The target is a winged helix-turn-helix transcriptional regulator from Cohaesibacter: MSNVDKVMSALSKRVRRDVMRLLADGGEHRLFELMDKLDIPQSNMSRHLKKLKLAGLVQDERDGQSVRFRISSALGKKEVTFLKAVLALSENHSGGKE

The starting binder is a nanobody, numbered sequentially along its chain: EVQLLESGGGLVQPGGSLRLSCAASGRTSIISAMGWFRQAPGKGREFVATIGWNSGRTYYGDSVKGRFTISRDNSKNTAYLQMNSLRAEDTAVYYCAAGIIPLDQYDSPEGYDYWGQGTQVTVSS

Computed backbone of the complex, before any changes:
């Protein structure tokens, strides 16, 4: 699967786009923090994070025995522009204005 | 669309304090960071401070470090800028800004997608 196909597949699910929103400020989060903020069980969150990592959108950083997740520092300008557009388009509030 | 409304500006003496507020409304769930830039007459927009909406991570411009504190209240979709020890050179229009993915452009206007109309802060001796 090409890198662009991996990125598109990774961003095809709302939950993975929500993870990207949580990480978009450049912050680092532990697995439990992401689980808590999105109300997702550990096994589900781990699978989503793995898919995001394989697509090059997320990286983990080891701090002793703990792992923190962040948006990948390897993203170039084109990838950031694409991600920004995807996140902006995916937030459609049902039935309401604004 | 995201709308930003600044408040809290005004006239203050040197050494005084002001607290700015920026309330976000509309599609606020797409915003990952909020912050302030300021613009004095004849100058470009200068980075003041920004806060990561989910991490709480803060960044400050060198000219305001130690005097200004940025914070947020996620339940009210509002960011606050506490400005202490104000100086004449802090006089400017302060613009609230919100970004979808500012990342390494957190200190540049290009990292921000939505802007308020500005609130005047005047520090006069």
């Amino acid at each position: 699967m090409s890198n662009v196909d991996k990125v598109m597949s990774a961003l095809s699910k709302r939950v993975r786009r929500d993870v990207m929103r949580l990480l978009a400020d450049g912050g680092e989060h532990r697995l439990f923090e992401l689980m808590d903020k999105l109300d997702i069980p550990q096994s589900n969150m781990s699978r989503h994070l793995k898919k995001l990592k394989l697509a090059g959108l997320v990286q983990d950083e080891r701090d002793g025995q703990s792992v923190r997740f962040r948006i990948s520092s390897a993203l170039g300008k084109k990838e950031v522009t694409f991600l920004k557009a995807v996140l902006a388009l995916s937030e459609n509030h049902s039935g309401g204005k604004e | 669309e995201v709308q930003l409304l600044e408040s809290g500006g005004g006239l203050v003496q040197p050494g005084g304090s002001l607290r700015l507020s920026c309330a976000a409304s509309g599609r606020t769930s797409i915003i990952s960071a909020m912050g302030w830039f300021r613009q004095a007459p004849g100058k470009g927009r200068e980075f003041v401070a920004t806060i990561g909406w989910n991490s709480g991570r803060t960044y400050y411009g060198d000219s305001v470090k130690g005097r200004f504190t940025i914070s947020r209240d996620n339940s009210k979709n509002t960011a606050y800028l506490q400005m202490n020890s104000l100086r004449a050179e802090d006089t400017a229009v302060y613009y609230c800004a919100a970004g979808i993915i500012p990342l390494d452009q957190y200190d540049s206007p290009e990292g921000y997608d939505y802007w308020g109309q500005g609130t005047q802060v005047t520090v006069s001796s």

Every structure and binding effect described here is computed, not measured.

The binder's Asn54 rests against target Leu22, hydrogen-bonds to the backbone of target Arg21, and uses its own backbone to bond with target Asp25 and Lys37. Is the Asn54Leu mutant going to bind worse? Yes, it is predicted to, so the starting design remains the parent sequence. Leucine lies against Arg21 and Leu22 and keeps the Lys37 bond, but loses the bonds to Arg21 and Asp25. These charged surroundings probably suit a polar residue better.

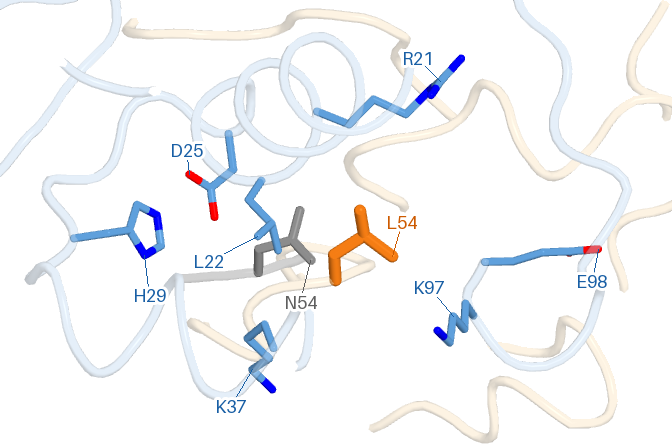
Asn54Leu near target Arg21, Leu22, Asp25 and Lys37, with the old side chain gray, the new one orange and target residues blue. Throughout, dashed lines are the polar contacts of just the one model drawn; a bond that most other predictions lack is treated as absent in the text.

Is binding gained or reduced with Gly26Thr/Ser32Ile, where binder Gly26 has no lasting contact and Ser32 touches target Ala24 and Asp25? Reduced, by prediction. Thr26 stays off the target, while Ile32 adds contact with target Arg21. Elsewhere, binder Tyr59 gains a bond to Asp25, but binder Arg27 loses its bond to target Ala88 and its packing against Glu91. Added bulk may shift CDR1, though either edit could be responsible.

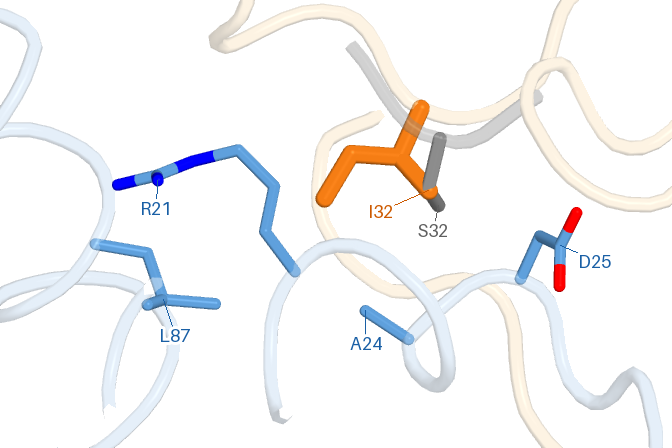
Ser32Ile beside target Arg21, Ala24 and Asp25.

The binder's Ser29, in CDR1, hydrogen-bonds to target Glu91. How does Ser29Phe look for binding? Promising: predicted binding improves, and this mutant becomes the parent sequence. The ring settles against target Arg21 and Glu91, whose long side chains offer carbon surface beneath their charged tips. That packing seems to outweigh the loss of both the serine's bond and binder Asn54's bond to Arg21.

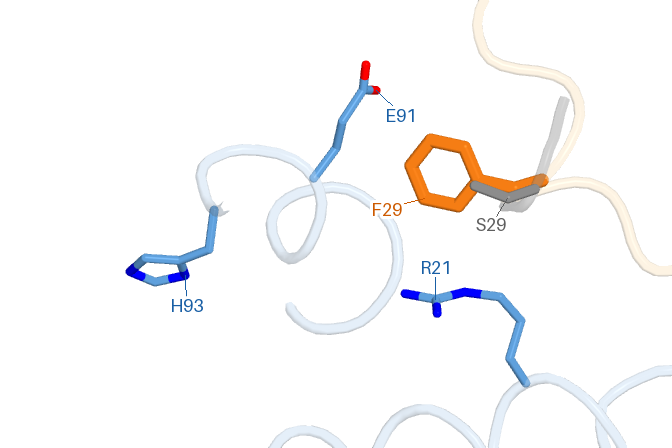
Ser29Phe with target Arg21, Glu91 and His93.

If Phe29Leu were made, removing the ring from target Arg21 and Glu91, would the binder lose grip? Yes, its grip is expected to loosen. Leucine touches target Asn92 instead, and the return of binder Asn54's bond to Arg21 does not compensate. Hydrophobicity alone appears insufficient here; a broad, flat ring probably spans the site better.

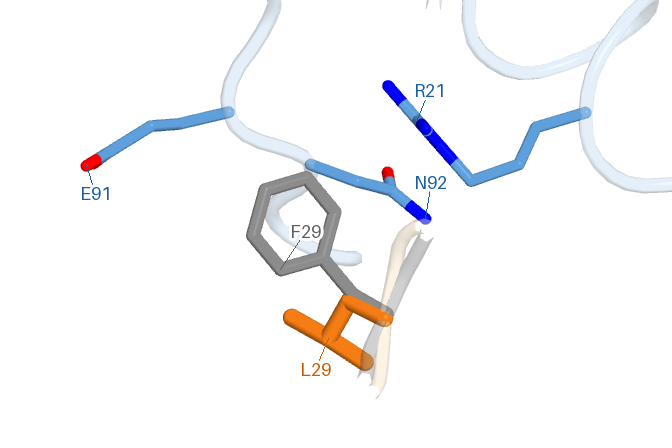
Phe29Leu among target Arg21, Glu91 and Asn92.

The backbones of binder Trp53 and Asn54 bond to target Asp25, Asn54 also meets target Leu22 and Lys37, and binder Gly111 has no stable contact. Will Trp53Arg/Asn54His/Gly111Val let the binder engage more strongly? Yes, more strongly in the model, and all three edits enter the parent sequence. His54 preserves the asparagine's contacts, Arg53 only grazes Asp25, and Val111 just brushes target Lys84. In CDR3, Leu103 gains a backbone-to-backbone hydrogen bond with target Ala24. Better seating of that loop may explain the gain, which cannot be assigned to one edit.

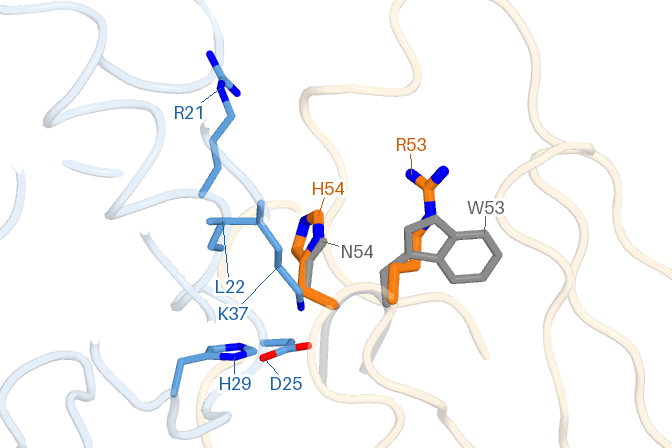
Asn54His and Trp53Arg near target Leu22, Asp25 and Lys37.

The binder's Pro102, in CDR3, leans on target Asp25. Is the Pro102Leu mutant going to bind worse? Yes, far worse, according to the prediction. Leucine moves onto target Ala24, Val80, Leu83 and Lys84, while binder Ile101 loses Ala24 and Leu83. Proline's rigid ring probably holds the loop in register, whereas leucine competes with its neighbor for the same hydrophobic patch.

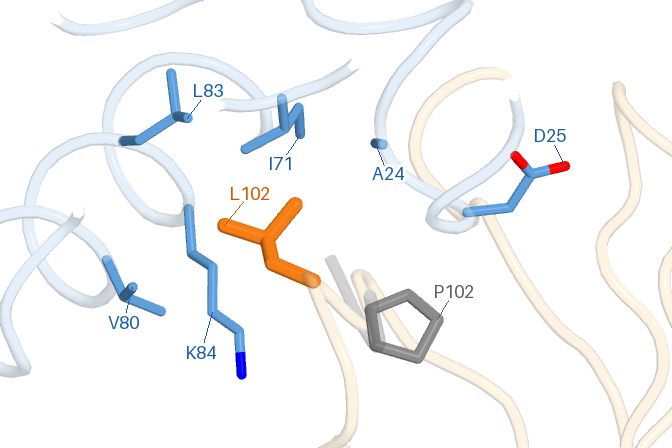
Pro102Leu with target Ala24, Asp25, Val80, Leu83 and Lys84.

The binder's Phe29 now covers target Arg21, Ser90, Glu91 and Asn92. Is binding gained or reduced with the reversion Phe29Ser? Computed binding is reduced. Serine scarcely reaches Arg21 and Glu91, and binder Arg27 trades its bond to the Ser90 backbone for a salt bridge with Glu91. The ring's packing appears to matter in this newer background too.

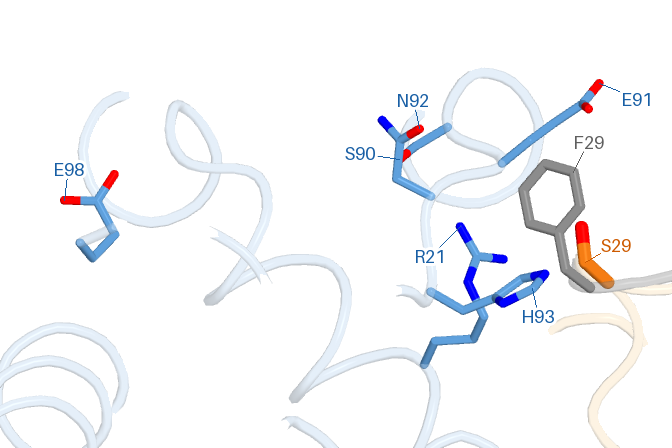
Phe29Ser beside target Arg21, Ser90, Glu91 and Asn92.

The binder's Tyr59 skims target Asp25, its Glu110 skims target Lys84, and its Asp113 packs against that lysine in a salt bridge. How does Tyr59Asn/Glu110Asp/Asp113Asn look for binding? Poor; predicted binding deteriorates. Asn59 and Asp110 hold no contact, and Asn113 hardly meets Lys84, although binder Arg57 picks up target Asp25 and Gly26. Neutralizing the lysine's partner is a plausible cause, but the other edits may contribute.

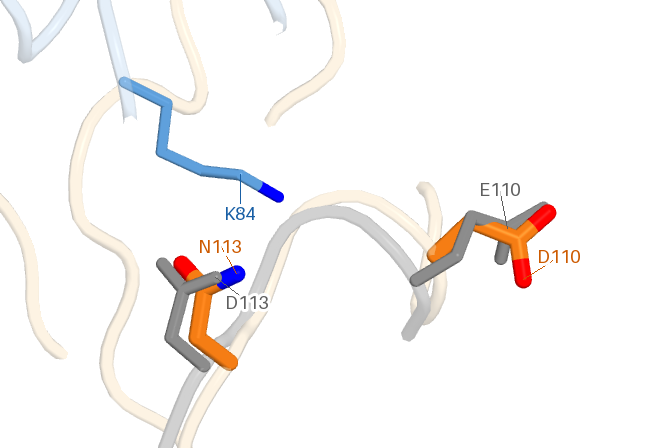
Asp113Asn and Glu110Asp with target Lys84.

The binder's Arg27 bonds to the backbones of target Ala88 and Ser90, its Gly52 grazes target Asp25, and its Ile101 nestles among target Ala24, Leu83, Lys84 and Leu87. If Arg27Asn/Gly52Gln/Ile101Thr were made, would it lose grip? Yes, its predicted grip would loosen greatly. The model finds no reliable placement, so the new contacts are unknown. Shortening residue 27, crowding position 52 and putting a hydroxyl into a hydrophobic patch could each do harm.

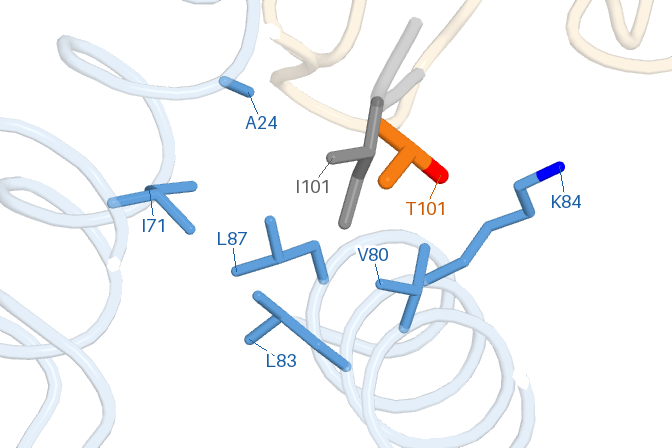
Ile101Thr, overlaid on the parent sequence's pose, near target Ala24, Leu83, Lys84 and Leu87.

Will Gly99Ala/Ile101Val, which changes a binder glycine with no regular contact and trims that same isoleucine, let the binder engage more strongly? Yes, stronger binding is predicted, and both edits join the parent sequence. Val101 keeps target Ala24, Leu83 and Lys84 and exchanges Leu87 for Val80, while Ala99 stays off the target. Valine may fit the patch more neatly, or alanine may steady CDR3; this mutant does not separate the two.

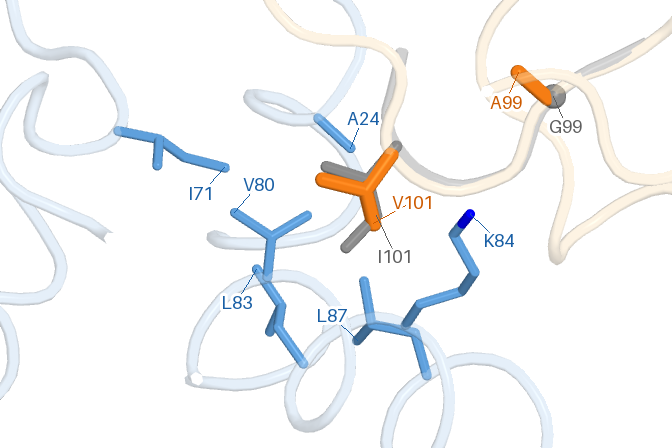
Ile101Val and Gly99Ala with target Ala24, Val80, Leu83, Lys84 and Leu87.

The binder's Ile100 lies along target Lys84. Is the Ile100Met mutant going to bind worse? Yes, worse in the model. Methionine keeps Lys84 and reaches target Ala88, but binder Ile30 loses its packing on Ala88 and binder Asp113 its packing on Lys84. The longer, more flexible chain seems to displace useful contacts that compact isoleucine leaves alone.

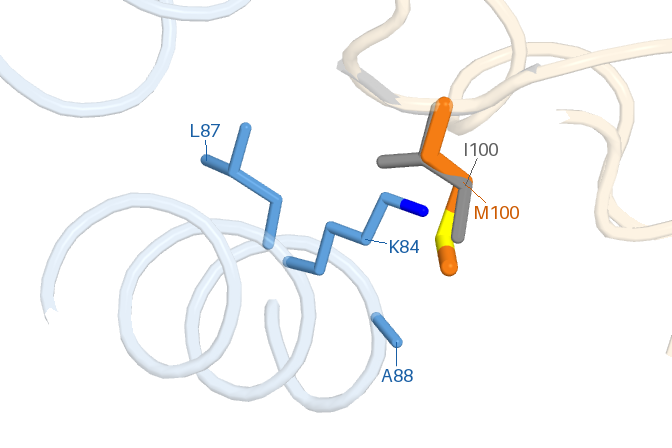
Ile100Met beside target Lys84, Leu87 and Ala88.

The binder's Leu103 sits against target Ala24 and Ile71, its backbone bonded to that of Ala24. Is binding gained or reduced with Leu103Pro? Sharply reduced, by prediction, with no trustworthy bound arrangement. Proline has no backbone amide hydrogen to donate, restricts the loop's shape and lacks leucine's reach, so it probably undermines both the bond and the packing.

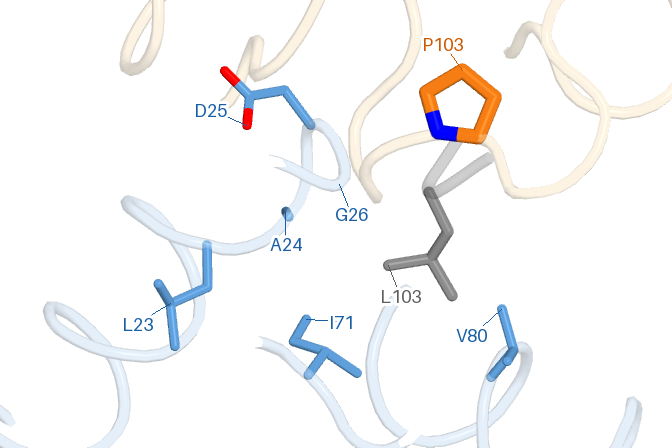
Leu103Pro, placed on the parent sequence's pose, near target Ala24, Asp25 and Ile71.

How does Arg53Asn/Ser55Lys/Leu103His look for binding, given that it replaces the same leucine, binder Arg53's faint touch on target Asp25, and binder Ser55, which bonds to Asp25 through backbone and side chain? Very poor; predicted binding deteriorates steeply. No dependable complex emerges to show why. Lysine may be too long to reproduce serine's close bond, and histidine may be too polar for target Ile71.

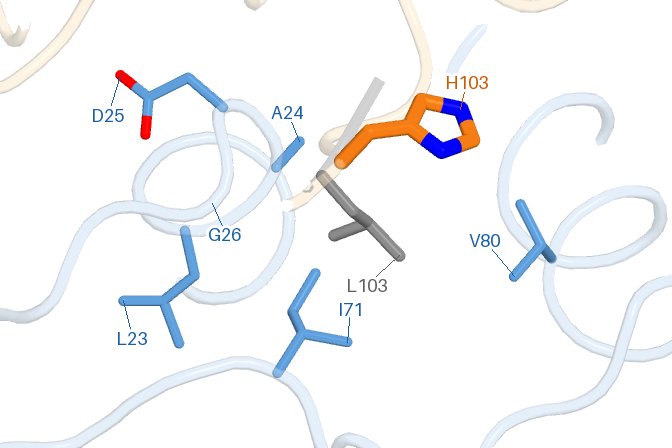
Leu103His, superimposed on the parent sequence's pose, with target Ala24, Asp25 and Ile71.

If Arg53Asn/Ile100Phe were made, changing the binder residues that brush target Asp25 and lie along target Lys84, would it lose grip? Yes, its grip is expected to loosen markedly. The new residues touch much what the old ones do, but binder Ser32 loses its bond to the Asp25 backbone and binder Asp113 its packing on Lys84. Phenylalanine may crowd Asp113 as methionine seems to, although the contacts hardly explain so large a drop and Asn53 may share the blame.

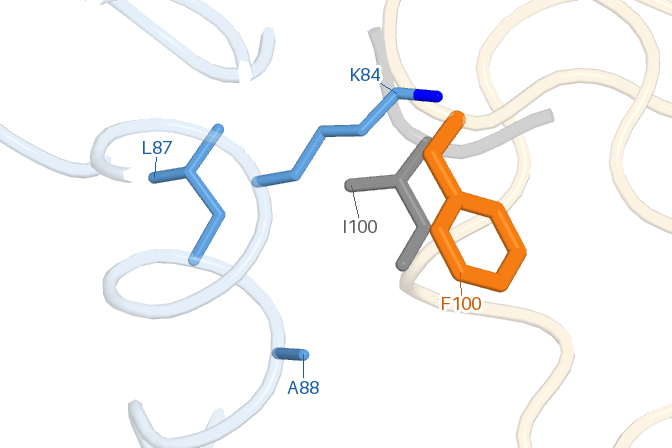
Ile100Phe next to target Lys84, Leu87 and Ala88.

The binder's Gly52, in CDR2, only just meets target Asp25. Will Gly52Trp let the binder engage more strongly? No, far less strongly, as computed. Tryptophan presses on Asp25, but binder Ser32 loses its packing against target Ala24 and Asp25 along with its hydrogen bond. The absence of a side chain at 52 probably leaves room for this target segment to settle against CDR1.

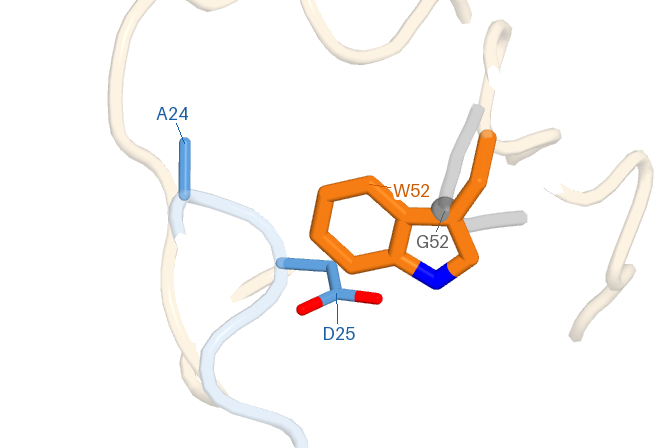
Gly52Trp with target Ala24 and Asp25.

The binder's Ser108 lies in CDR3 without a persistent target contact. Is the Ser108Ala mutant going to bind worse? No, it is predicted to bind about equally, and the parent sequence keeps serine. Alanine likewise stays clear of the target, suggesting that the hydroxyl matters little to the interface.

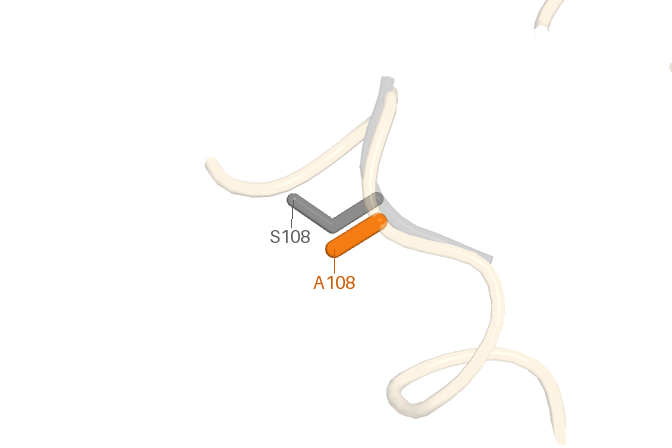
Ser108Ala, with no target residue close enough to draw.

The binder's Ser32 holds target Ala24 and Asp25, its His54 meets target Leu22, Asp25 and Lys37, and its Ile100 flanks target Lys84. Is binding gained or reduced with Ser32Arg/His54Arg/Ile100Asp? Greatly reduced in the prediction, which cannot place the binder with confidence. The new charges look complementary to Asp25 and Lys84, but the arginines may be too large for these close contacts, and aspartate gives up nonpolar packing. Their separate effects are unknown.

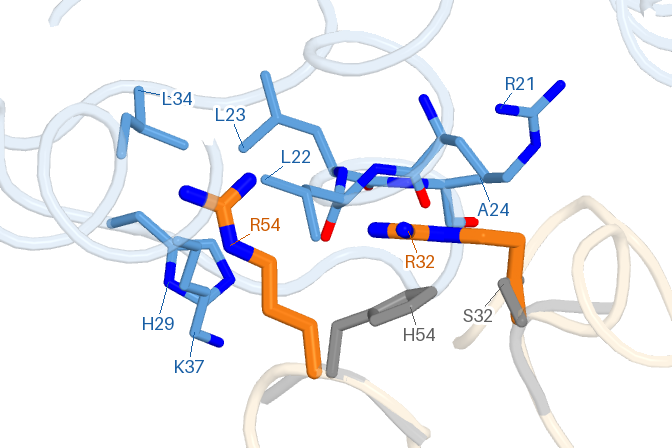
His54Arg and Ser32Arg, laid onto the parent sequence's pose, near target Arg21, Leu22, Ala24 and Lys37.

The binder's Phe29 still covers target Arg21, Ser90, Glu91 and Asn92, and its backbone bonds to Arg21. How does Phe29Tyr look for binding? Unremarkable, with predicted binding about unchanged, so phenylalanine stays. Tyrosine keeps the packing on Arg21, Glu91 and Asn92 and bonds to the Ser90 backbone, while the bond to Arg21 disappears. The shared aromatic ring seems to be what counts.

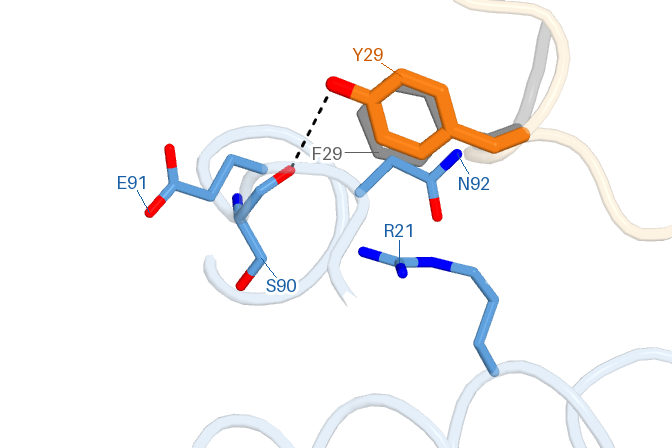
Phe29Tyr among target Arg21, Ser90, Glu91 and Asn92.

The best design overall carries Ser29Phe/Trp53Arg/Asn54His/Gly99Ala/Ile101Val/Gly111Val, has a confidently modelled interface, and is predicted to bind far better than the start: EVQLLESGGGLVQPGGSLRLSCAASGRTFIISAMGWFRQAPGKGREFVATIGRHSGRTYYGDSVKGRFTISRDNSKNTAYLQMNSLRAEDTAVYYCAAAIVPLDQYDSPEVYDYWGQGTQVTVSS

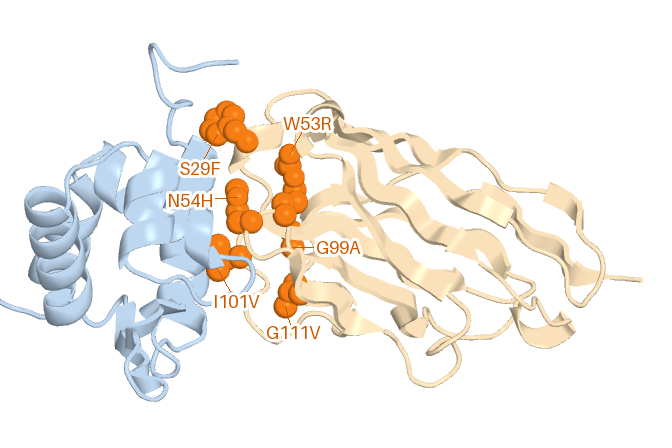
The final complex, with the target pale blue, the binder pale orange and side chains that differ from the start as orange spheres.

Against this target, the predictions favor a binder that uses all three CDRs. In CDR1, they favor an aromatic ring at 29, phenylalanine or tyrosine over leucine or serine, spread across target Arg21 and the Ser90 to Asn92 loop, with binder Arg27 bonding to the target backbone nearby. Around target Asp25, they favor small or polar binder residues: serines at 32 and 55 for hydrogen bonds, glycine at 52 for room, and histidine or asparagine at 54. The evidence for 27, 32 and 55 rests on contacts and combined edits.

In CDR3, the predictions favor compact, branched hydrophobic residues at 100 and 101 against the target helix bearing Leu83 and Lys84, proline at 102 to shape the loop, and leucine at 103 to reach target Ile71 and bond with the Ala24 backbone. An acidic residue at binder position 113 probably helps by pairing with target Lys84. They disfavor bulk at binder positions 52 and 100, leucine at 54 or 102, and proline at 103. A larger side chain that gains a contact by displacing a neighbor's often lowers predicted binding here.